This work concerns a nanobody, a single-domain antibody fragment, set against a WYL domain-containing protein from an unclassified Campylobacter. Residues are numbered sequentially along each chain, not by an antibody scheme.

Target sequence: MCSAIKNHYILNFTYAEKPRTANPYAFIFRLGVWYVLCDEKGVLKTFTFEKISNLDVLEQTFSPENEKLAQIKENKNHWFSSAPVEAILRLSITATAYLNHKQFFIKQKITKKDEKFAYLSVTAAFEDEILNFAKLYLPYVKIIEPANLQSKFEKILQDYLEKSANATNTDGKIS

Starting binder, the first template: DVQLQASGGGSVQAGGSLRLSCVASQNVLFFIAMGWYRQVPGSQRERVALISINSAKYAGSVEGRFTISRDNAKNSIYLQMNNLKPEDSAVYYCRALNLYSYWGQGTQVTVSS

Predicted complex (target, then binder):
């Protein structure tokens, strides 16, 4: 019969063209993508399965640290990154209902409101978390800071519109 | 719970081929790695092949002869074993890994001279 061995095996792999040795603590599924949360040299980091190559499962094991397990339990809806992204998002005041006591980012707090908008300070593990949030709640979210991230968002939308309209001078008719 | 069902073992003459199959009760993308291991009586279980999303690794003794593959639609991994040698005779086990390691029941491969 199938059996589970409750040891925690150390992983070797390549990620961003760099060799890694890491201790996996959690597997996370979010927006159709699998991630592994690992301790690498004392720092918790999230790695995307799709970007892992040359994976080796070592026979060596590790003992999970209780402090890190507790940290992960407290942040179960969040990612860990060595380069988190700080941003200010502007939400339409009606879109604040989407927050509804939910925490979408490592840190989030409404820092000011007026009659039309709420301003949300966020810390995200990756730029894509912010971009995906803005896409999910179109047209109610604008990225105030950093400005280059709003530019990336606008580029994504423009590309979508051009491809949907089948940029007629180069691609022909939309079918 | 995770269940792994291995099959496809049997007897074959040296130089022949066999294809092992392992069906998982969970979507195979749930596991960061899956693989095939083998064991002869009195020896430690040795890794034969390991597959992840972007890579496969092989024991040196089987490289070029064995191919591990994954079929997501069937929740399965396979081991195509070509040019089999008597020293490939063993019980073959499939393994799946997330935070824990899961093992299937073995399937016997016997290669006669």
């Amino acid at each position: 019969m199938c059996s589970a061995i409750k040891n925690h095996y150390i992983l070797n792999f390549t990620y961003a063209e760099k060799p890694r040795t890491a201790n996996p603590y959690a597997f996370i599924f979010r927006l159709g993508v699998w991630y592994v949360l690992c301790d690498e040299k004392g720092v918790l980091k999230t790695f995307t399965f799709e970007k892992i190559s040359n994976l080796d499962v070592l026979e060596q094991t590790f003992s999970p640290e209780n402090e890190k397990l507790a940290q992960i339990k407290e942040n179960k809806n969040h990612w860990f990154s060595s380069a988190p992204v700080e941003a200010i998002l502007r939400l339409s005041i009606t879109a604040t209902a989407y927050l509804n006591h939910k925490q979408f980012f490592i840190k989030q707090k409404i820092t000011k409101k007026d009659e039309k908008f709420a301003y949300l300070s966020v810390t995200a593990a990756f730029e894509d978390e912010i971009l995906n949030f803005a896409k999910l709640y179109l047209p109610y979210v604008k990225i105030i800071e950093p400005a280059n991230l709003q530019s990336k968002f606008e580029k994504i939308l423009q590309d979508y519109l051009e491809k949907s309209a089948n940029a007629t001078n180069t691609d022909g008719k939309i079918s | 719970d995770v269940q792994l069902q291995a099959s496809g073992g049997g007897s074959v003459q040296a130089g022949g081929s066999l294809r092992l199959s392992c069906v998982a009760s969970q979507n195979v993308l749930f596991f960061i790695a899956m693989g095939w291991y083998r064991q002869v009586p009195g020896s430690q279980r040795e890794r034969v092949a390991l597959i992840s999303i972007n890579s496969a690794k092989y024991a040196g003794s089987v490289e070029g002869r064995f191919t591990i593959s994954r079929d997501n639609a069937k929740n399965s991994i396979y081991l195509q074993m070509n040019n089999l040698k008597p020293e490939d005779s063993a019980v073959y086990y499939c393994r799946a890994l997330n935070l824990y390691s899961y093992w299937g029941q073995g399937t016997q491969v016997t290669v006669s001279s």

Every structure and every verdict on binding here is computed; nothing has been measured at the bench.

The site poses a mixed chemical problem. Its strands offer greasy and aromatic side chains: Leu11, Phe27, Trp34 and Val36, with Phe49 and Leu55 close by. Around them lie acids, Glu50, Asp56 and Glu59, and loops whose backbone can hydrogen-bond. A binder has to bury oil against oil while still satisfying the polar groups at the rim.

The starting binder is modelled as meeting this with all three of its loops. In CDR1, Phe30 packs on Trp34, and Ile32 sits among Phe27, Val36, Phe49 and Leu55. In CDR2, Ile53 packs on Phe49 and Glu50, while Asn54 and Ser55 hydrogen-bond to the target's backbone. In CDR3, Leu99 lies along the strand from Pro24 to Phe27. Framework Arg47 forms a salt bridge with Asp56. Each design below changes one or two binder residues in the best version so far, the template.

## Design 1: I53G

After I53G, in CDR2, the binder likely binds far more loosely than the template. Ile53 packs on the target's Phe49 and Glu50. With glycine, the model finds no placement it can trust, so no new contacts can be read. The probable reason is size: glycine has no side chain to cover Phe49. The template keeps Ile53.

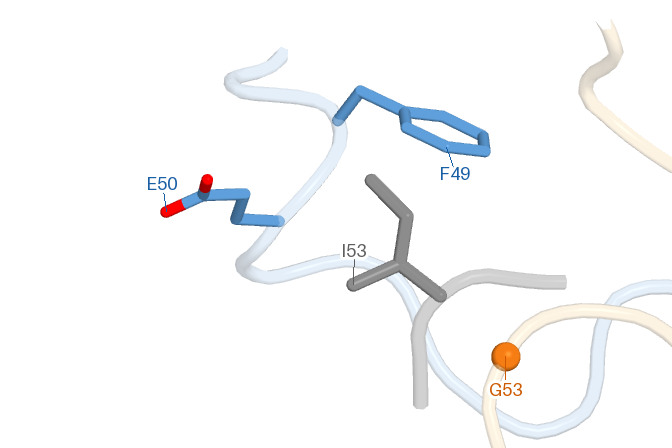
Close-up of I53G near the target's Phe49 and Glu50 (blue), with the old side chain in gray and the new residue in orange. Throughout, dashed lines are the polar contacts of just the one model drawn; the discussion ignores those that don't recur across predictions.

## Design 2: F31D

Scoring of F31D, in CDR1, against the target places it far below the template. Phe31 makes only slight contact with the target's Phe49, yet the aspartate version has no reliable pose. A negative charge is probably poorly suited to a spot beside an aromatic ring, with the acid Glu50 next in sequence. Phe31 stays.

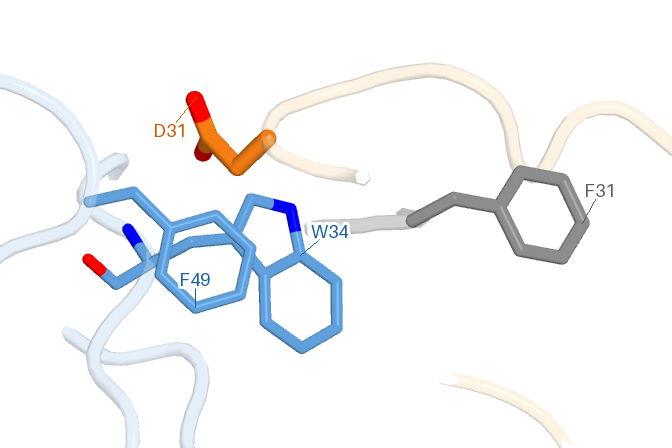
F31D laid onto the earlier design's pose, with the target's Trp34 and Phe49 drawn.

## Design 3: F31W and S55Q

Predicted affinity after F31W in CDR1 and S55Q in CDR2 stands below that of the template. Phe31 only grazes Phe49. Ser55 does more: it packs on the target's Ser53, and its side chain hydrogen-bonds to the backbone of Asn54 and Leu55. Neither replacement is placed with confidence. Both new side chains are larger, which may be hard to fit, but the pair cannot show which edit costs more. Neither is carried forward.

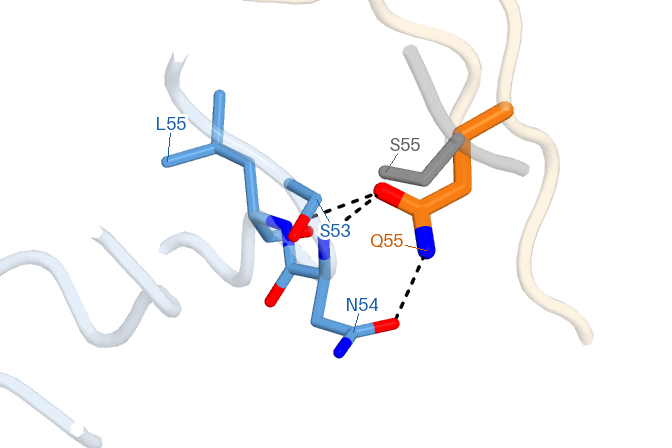
Close-up of S55Q, with the target's Ser53, Asn54 and Leu55 drawn.

## Design 4: A33S

Versus the template, the A33S variant is probably the weaker binder. Ala33, at the end of CDR1, lies at the edge of contact with the target's Leu55 and Val57. The serine version yields no dependable pose. Serine is close to alanine in size but brings a hydroxyl, and that polarity may be unwelcome beside two greasy side chains. The template keeps Ala33.

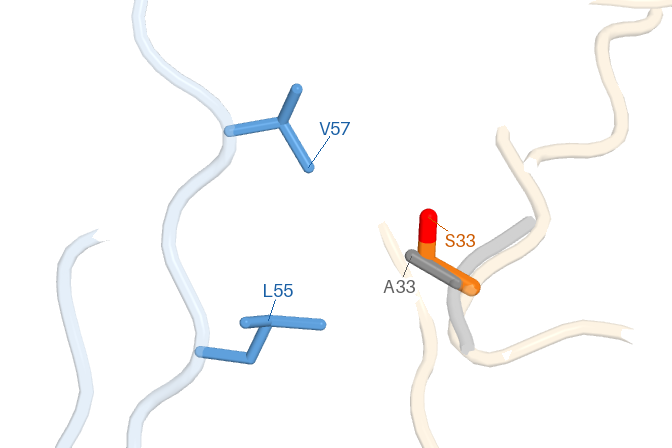
Close-up of A33S, with the target's Leu55 and Val57 drawn.

## Design 5: F30S and L97I

The variant with F30S in CDR1 and L97I in CDR3 is predicted to bind the target better. Both positions hold their main partners: Ser30 still packs on Trp34, as Phe30 did, and Ile97 still packs on Val57, as Leu97 did. Elsewhere, binder Leu4 now packs on Cys2, Lys57 hydrogen-bonds to Asn54, and Gln105 hydrogen-bonds to the backbone of Met1. Leu50 gives up its packing on Val57.

A large aromatic ring therefore seems unnecessary at position 30, though the contacts cannot divide the gain between the two edits. Both enter the template.

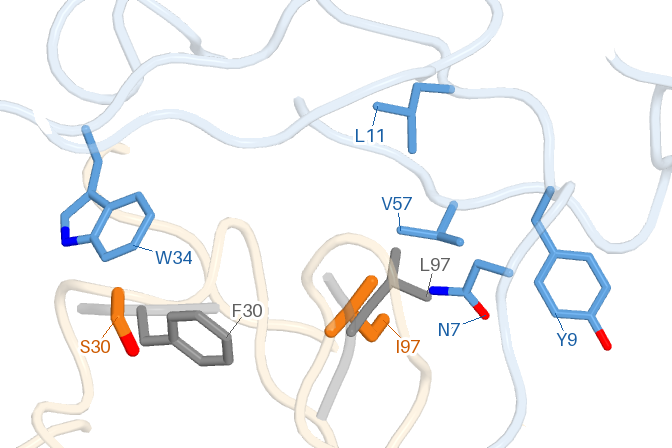
Close-up of F30S and L97I, with the target's Asn7, Tyr9, Leu11, Trp34 and Val57 drawn.

## Design 6: L29F

After L29F, in CDR1, the binder likely binds about as before. Leu29 sits at the margin of the interface, with faint contact to the target's Trp34 and Phe49, and Phe29 has the same faint contact. One greasy side chain replaces another where little is touched, which probably explains the small effect. The template keeps Leu29.

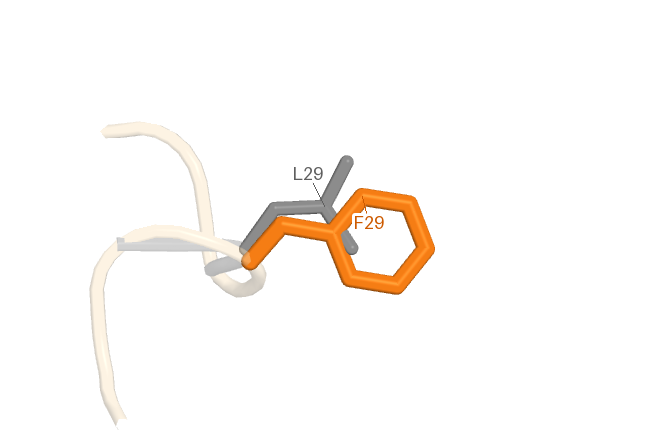
Close-up of L29F, where no target residue is close enough to be drawn.

## Design 7: I53G

Scoring of I53G, now made in the template carrying Ser30 and Ile97, places it far below that template. Here Ile53 packs on Glu50 alone, yet the glycine version again lacks a trustworthy pose. The same inference holds as in the original background: CDR2 appears to need a real side chain at this point. Ile53 stays.

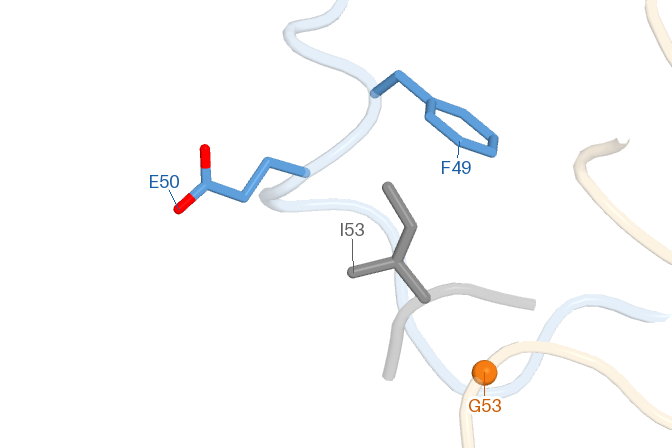
Close-up of I53G in the updated template, with the target's Phe49 and Glu50 drawn.

## Design 8: S52W and N98I

Predicted affinity after S52W in CDR2 and N98I in CDR3 stands far below that of the template. Ser52 packs on the target's Leu55. Asn98 packs on Phe27, and its backbone hydrogen-bonds to Asn7. Neither new residue is placed reliably. Tryptophan is much bulkier than serine, and isoleucine swaps a polar side chain for a greasy one; either could do the damage, and nothing here separates them. Both are dropped.

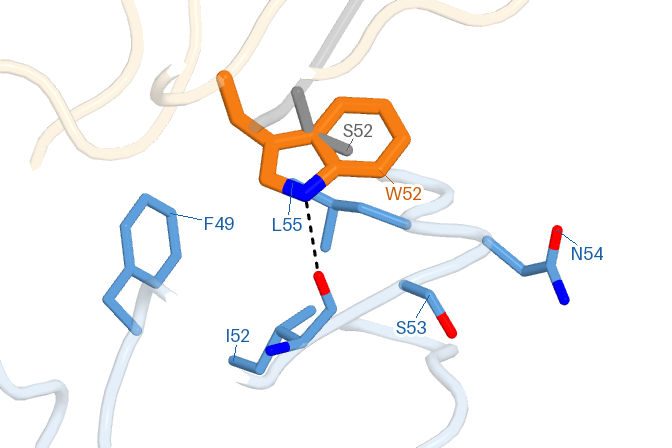
Close-up of S52W, with the target's Phe49, Ile52, Ser53, Asn54 and Leu55 drawn.

## Design 9: L99N

Versus the template, the L99N variant is probably much the weaker binder. Leu99, in CDR3, packs on the target's Lys6 and Phe27, and its backbone pairs with that of Asn7. The asparagine version gives no pose worth reading. Asparagine is polar where leucine is greasy, so the likely loss is the hydrophobic cover over Phe27. Leu99 stays.

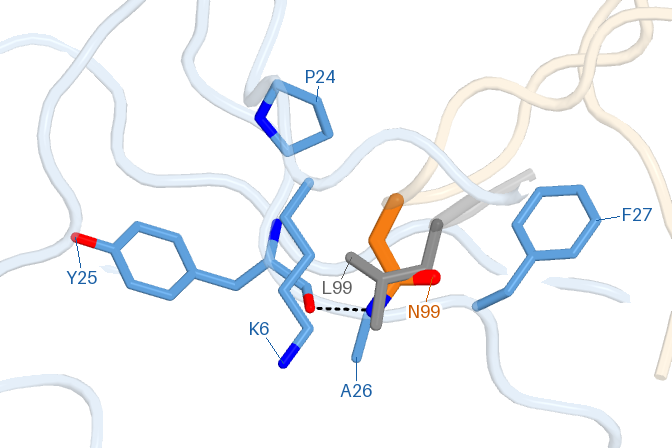
Close-up of L99N, with the target's Lys6, Pro24, Tyr25, Ala26 and Phe27 drawn.

## Design 10: V28I

The V28I variant is predicted to bind the target better. Position 28, early in CDR1, has no steady contact with the target either before or after the edit. Some contacts elsewhere even disappear: Ile32 no longer packs on Val36, Asn54 no longer packs on Ser53, and Ser55 loses its hydrogen bond to the backbone of Asn54. The contacts do not explain the gain. Ile28 joins the template all the same.

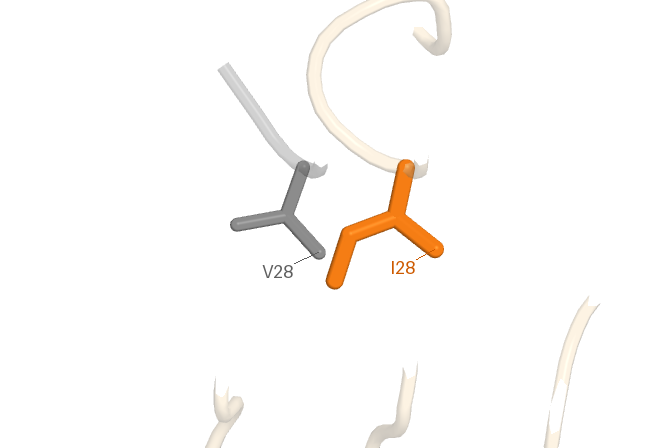
Close-up of V28I, where no target residue is close enough to be drawn.

## Design 11: F31L and R95L

After F31L in CDR1 and R95L in CDR3, the binder likely binds far more loosely. Phe31 brushes the target's Phe27 and Phe49, while Arg95 forms a salt bridge with Glu59. No confident placement emerges for either leucine. R95L certainly removes a positive charge facing an acid, and F31L removes an aromatic ring, but the result belongs to the pair. The template keeps Phe31 and Arg95.

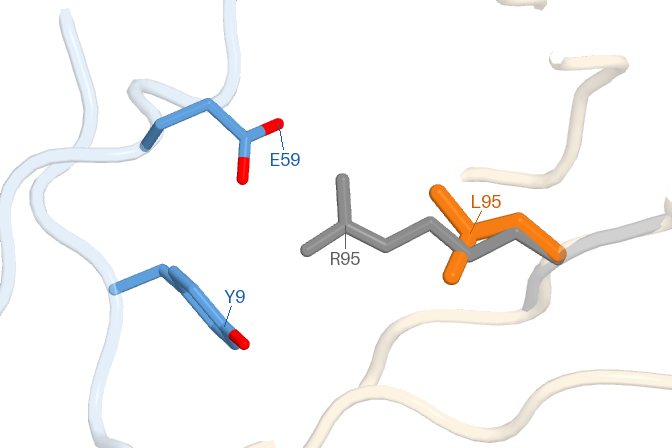
R95L laid onto the earlier design's pose, with the target's Tyr9 and Glu59 drawn.

## Design 12: S30Y

Scoring of S30Y, in CDR1, places it below the template. Tyr30 still packs on the target's Trp34, just as Ser30 does. Ile32 regains Val36, Asn54 regains its packing on Ser53, and Ser55 regains its hydrogen bond to the backbone of Asn54, but Ile53 loses Phe49. The bulk of tyrosine may disturb its surroundings, and the lost Phe49 contact is one possible cost. Ser30 stays.

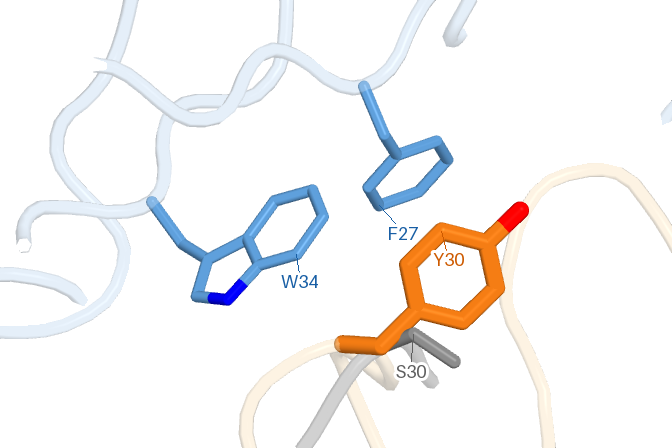
Close-up of S30Y, with the target's Phe27 and Trp34 drawn.

## Design 13: R95H

Predicted affinity after R95H, in CDR3, stands about level with that of the template. Arg95's salt bridge with Glu59 disappears, and His95 has no steady contact of its own. Meanwhile Leu50 packs on Asp56, Asn54 on Ser53, and Ile97 on Asn7. These gains may offset the lost bridge, which seems helpful rather than indispensable. Arg95 remains in the template.

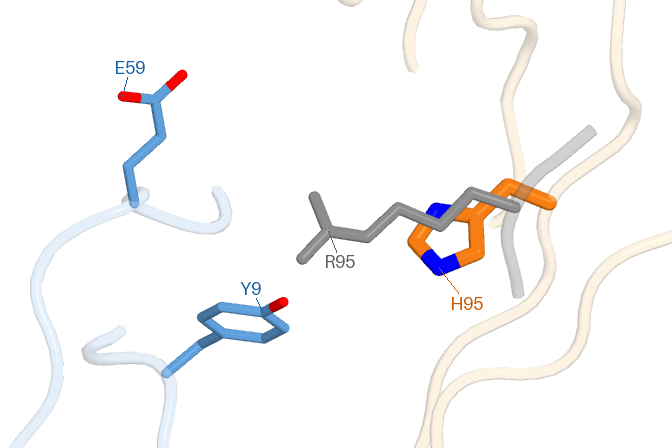
Close-up of R95H, with the target's Tyr9 and Glu59 drawn.

## Design 14: S55V

Versus the template, the S55V variant is probably much the weaker binder. In this template Ser55, in CDR2, has only light contact with the target's Asn54 and Leu55. The valine version has no settled pose. Valine is bulkier and lacks the hydroxyl, so the position may call for something both small and polar. Ser55 stays.

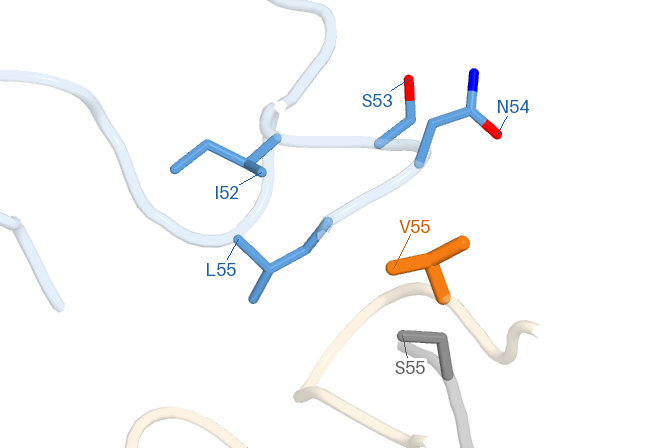
Close-up of S55V, with the target's Ile52, Ser53, Asn54 and Leu55 drawn.

## Design 15: N54Y

The N54Y variant is predicted to bind the target far worse. The side chain of Asn54, in CDR2, hydrogen-bonds to the target's backbone at Glu50 and Ile52. Tyrosine leaves the model without a clear answer. It is much larger than asparagine and has no amide, so it probably cannot replace those bonds in the same space. Asn54 stays.

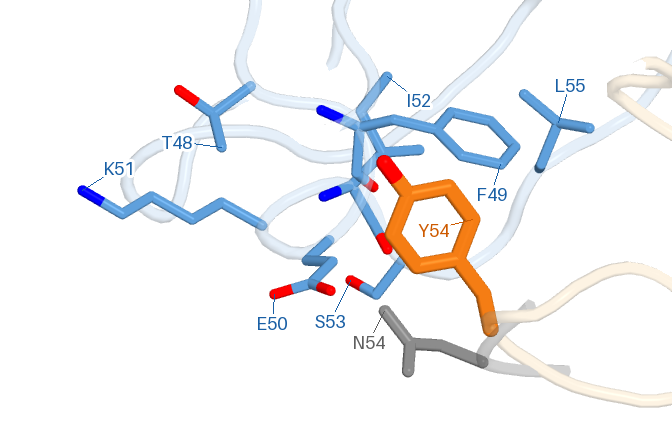
N54Y laid onto the earlier design's pose, with the target's Thr48, Phe49, Glu50, Lys51, Ile52, Ser53 and Leu55 drawn.

## Design 16: K57W and R95L

After K57W in CDR2 and R95L in CDR3, the binder likely binds far more loosely. Lys57 packs on the target's Asn54, Leu55 and Asp56, and Arg95 bridges to Glu59. Neither replacement has a believable placement. Together the edits strip two positive charges from a surface that presents acids, a plausible cause, though their shares stay unknown. Both original residues stay.

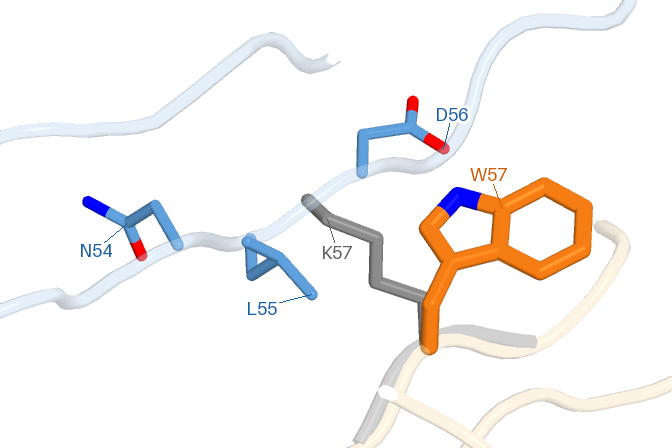
K57W laid onto the earlier design's pose, with the target's Asn54, Leu55 and Asp56 drawn.

## Design 17: Y100G

Scoring of Y100G, in CDR3, places it above the template. Tyr100 packs on the target's Lys6 and His8; Gly100 only skims Asn7, His8 and Tyr9. Its neighbor Leu99 gains packing on His8 and a backbone-to-backbone hydrogen bond with Tyr9. Removing the large side chain may let Leu99 settle better. Gly100 enters the template.

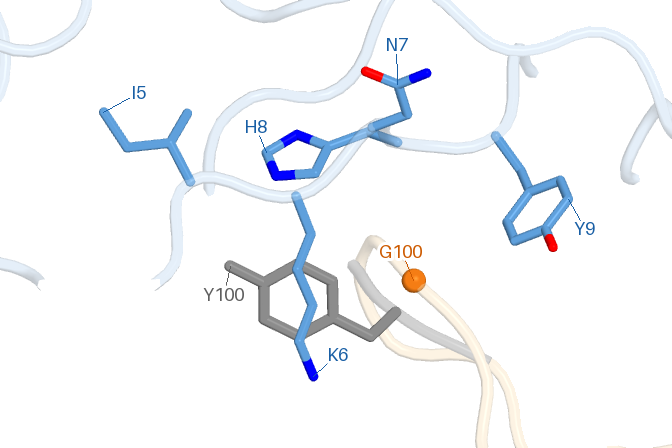
Close-up of Y100G, with the target's Ile5, Lys6, Asn7, His8 and Tyr9 drawn.

## Design 18: I32V

Predicted affinity after I32V, in CDR1, stands far below that of the template. Ile32 packs on the target's Leu11, Phe27, Phe49 and Leu55; Val32 keeps all but Leu11. Asn98 and Leu99 gain packing on Phe27, while Leu99 loses His8. Valine is one carbon shorter, so this greasy pocket probably wants the fuller side chain. Ile32 stays.

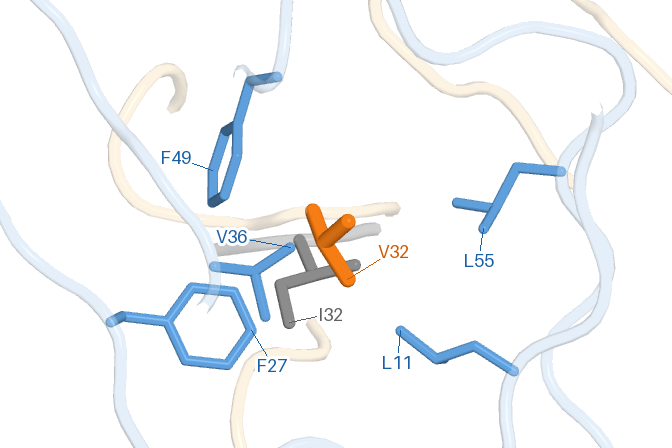
Close-up of I32V, with the target's Leu11, Phe27, Val36, Phe49 and Leu55 drawn.

## The best design

The best design overall is the template left by Y100G. It carries V28I, F30S, L97I and Y100G, and is predicted to bind far better than the starting binder.

Final sequence: DVQLQASGGGSVQAGGSLRLSCVASQNILSFIAMGWYRQVPGSQRERVALISINSAKYAGSVEGRFTISRDNAKNSIYLQMNNLKPEDSAVYYCRAINLGSYWGQGTQVTVSS

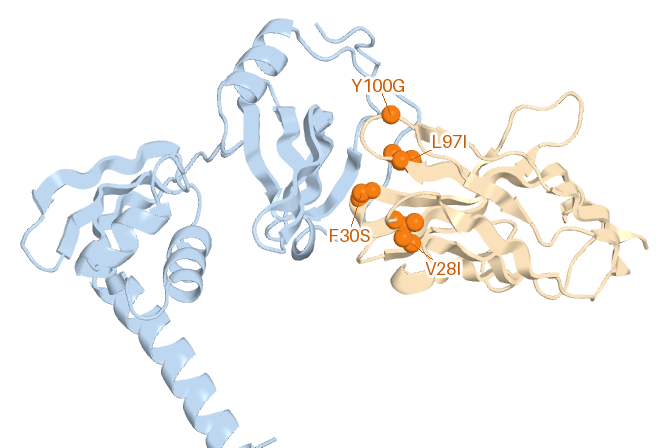
The whole final complex, target in pale blue and binder in pale orange, with the side chains that differ from the start as orange spheres.

## What this target wants from a binder

The predictions favor a greasy core held by well-fitted side chains. Ile32 fills the pocket formed by Leu11, Phe27, Phe49 and Leu55, and even valine falls short. Ile53 should keep its bulk, since glycine fails in two backgrounds. Leu99 should stay greasy. Phe31 tolerates aspartate badly; tryptophan and leucine also fare poorly there, but only alongside other edits.

CDR2 also needs compact polar groups. Asn54 reaches the target's backbone, and tyrosine does not stand in for it. Ser55 seems best left small and polar: valine fails alone, and glutamine fails in a pair. Ala33 is better without a hydroxyl.

Positive charge suits the acidic rim. Arg47 bridges to Asp56 in the final model, though it is never varied. Arg95 pairs with Glu59, yet histidine does about as well, so that bridge looks useful rather than essential. Lys57 lies by Asp56, but its replacement is tested only together with R95L.

Bulk is not always welcome. Serine is favored over tyrosine at position 30, and glycine over tyrosine at position 100. Isoleucine at position 97 arrives with F30S, so its own value is unproven, and the benefit of Ile28 has no explanation in the contacts. The things to avoid are acids beside Phe49, polar swaps in the greasy core, and oversized side chains where CDR2 meets the target's backbone.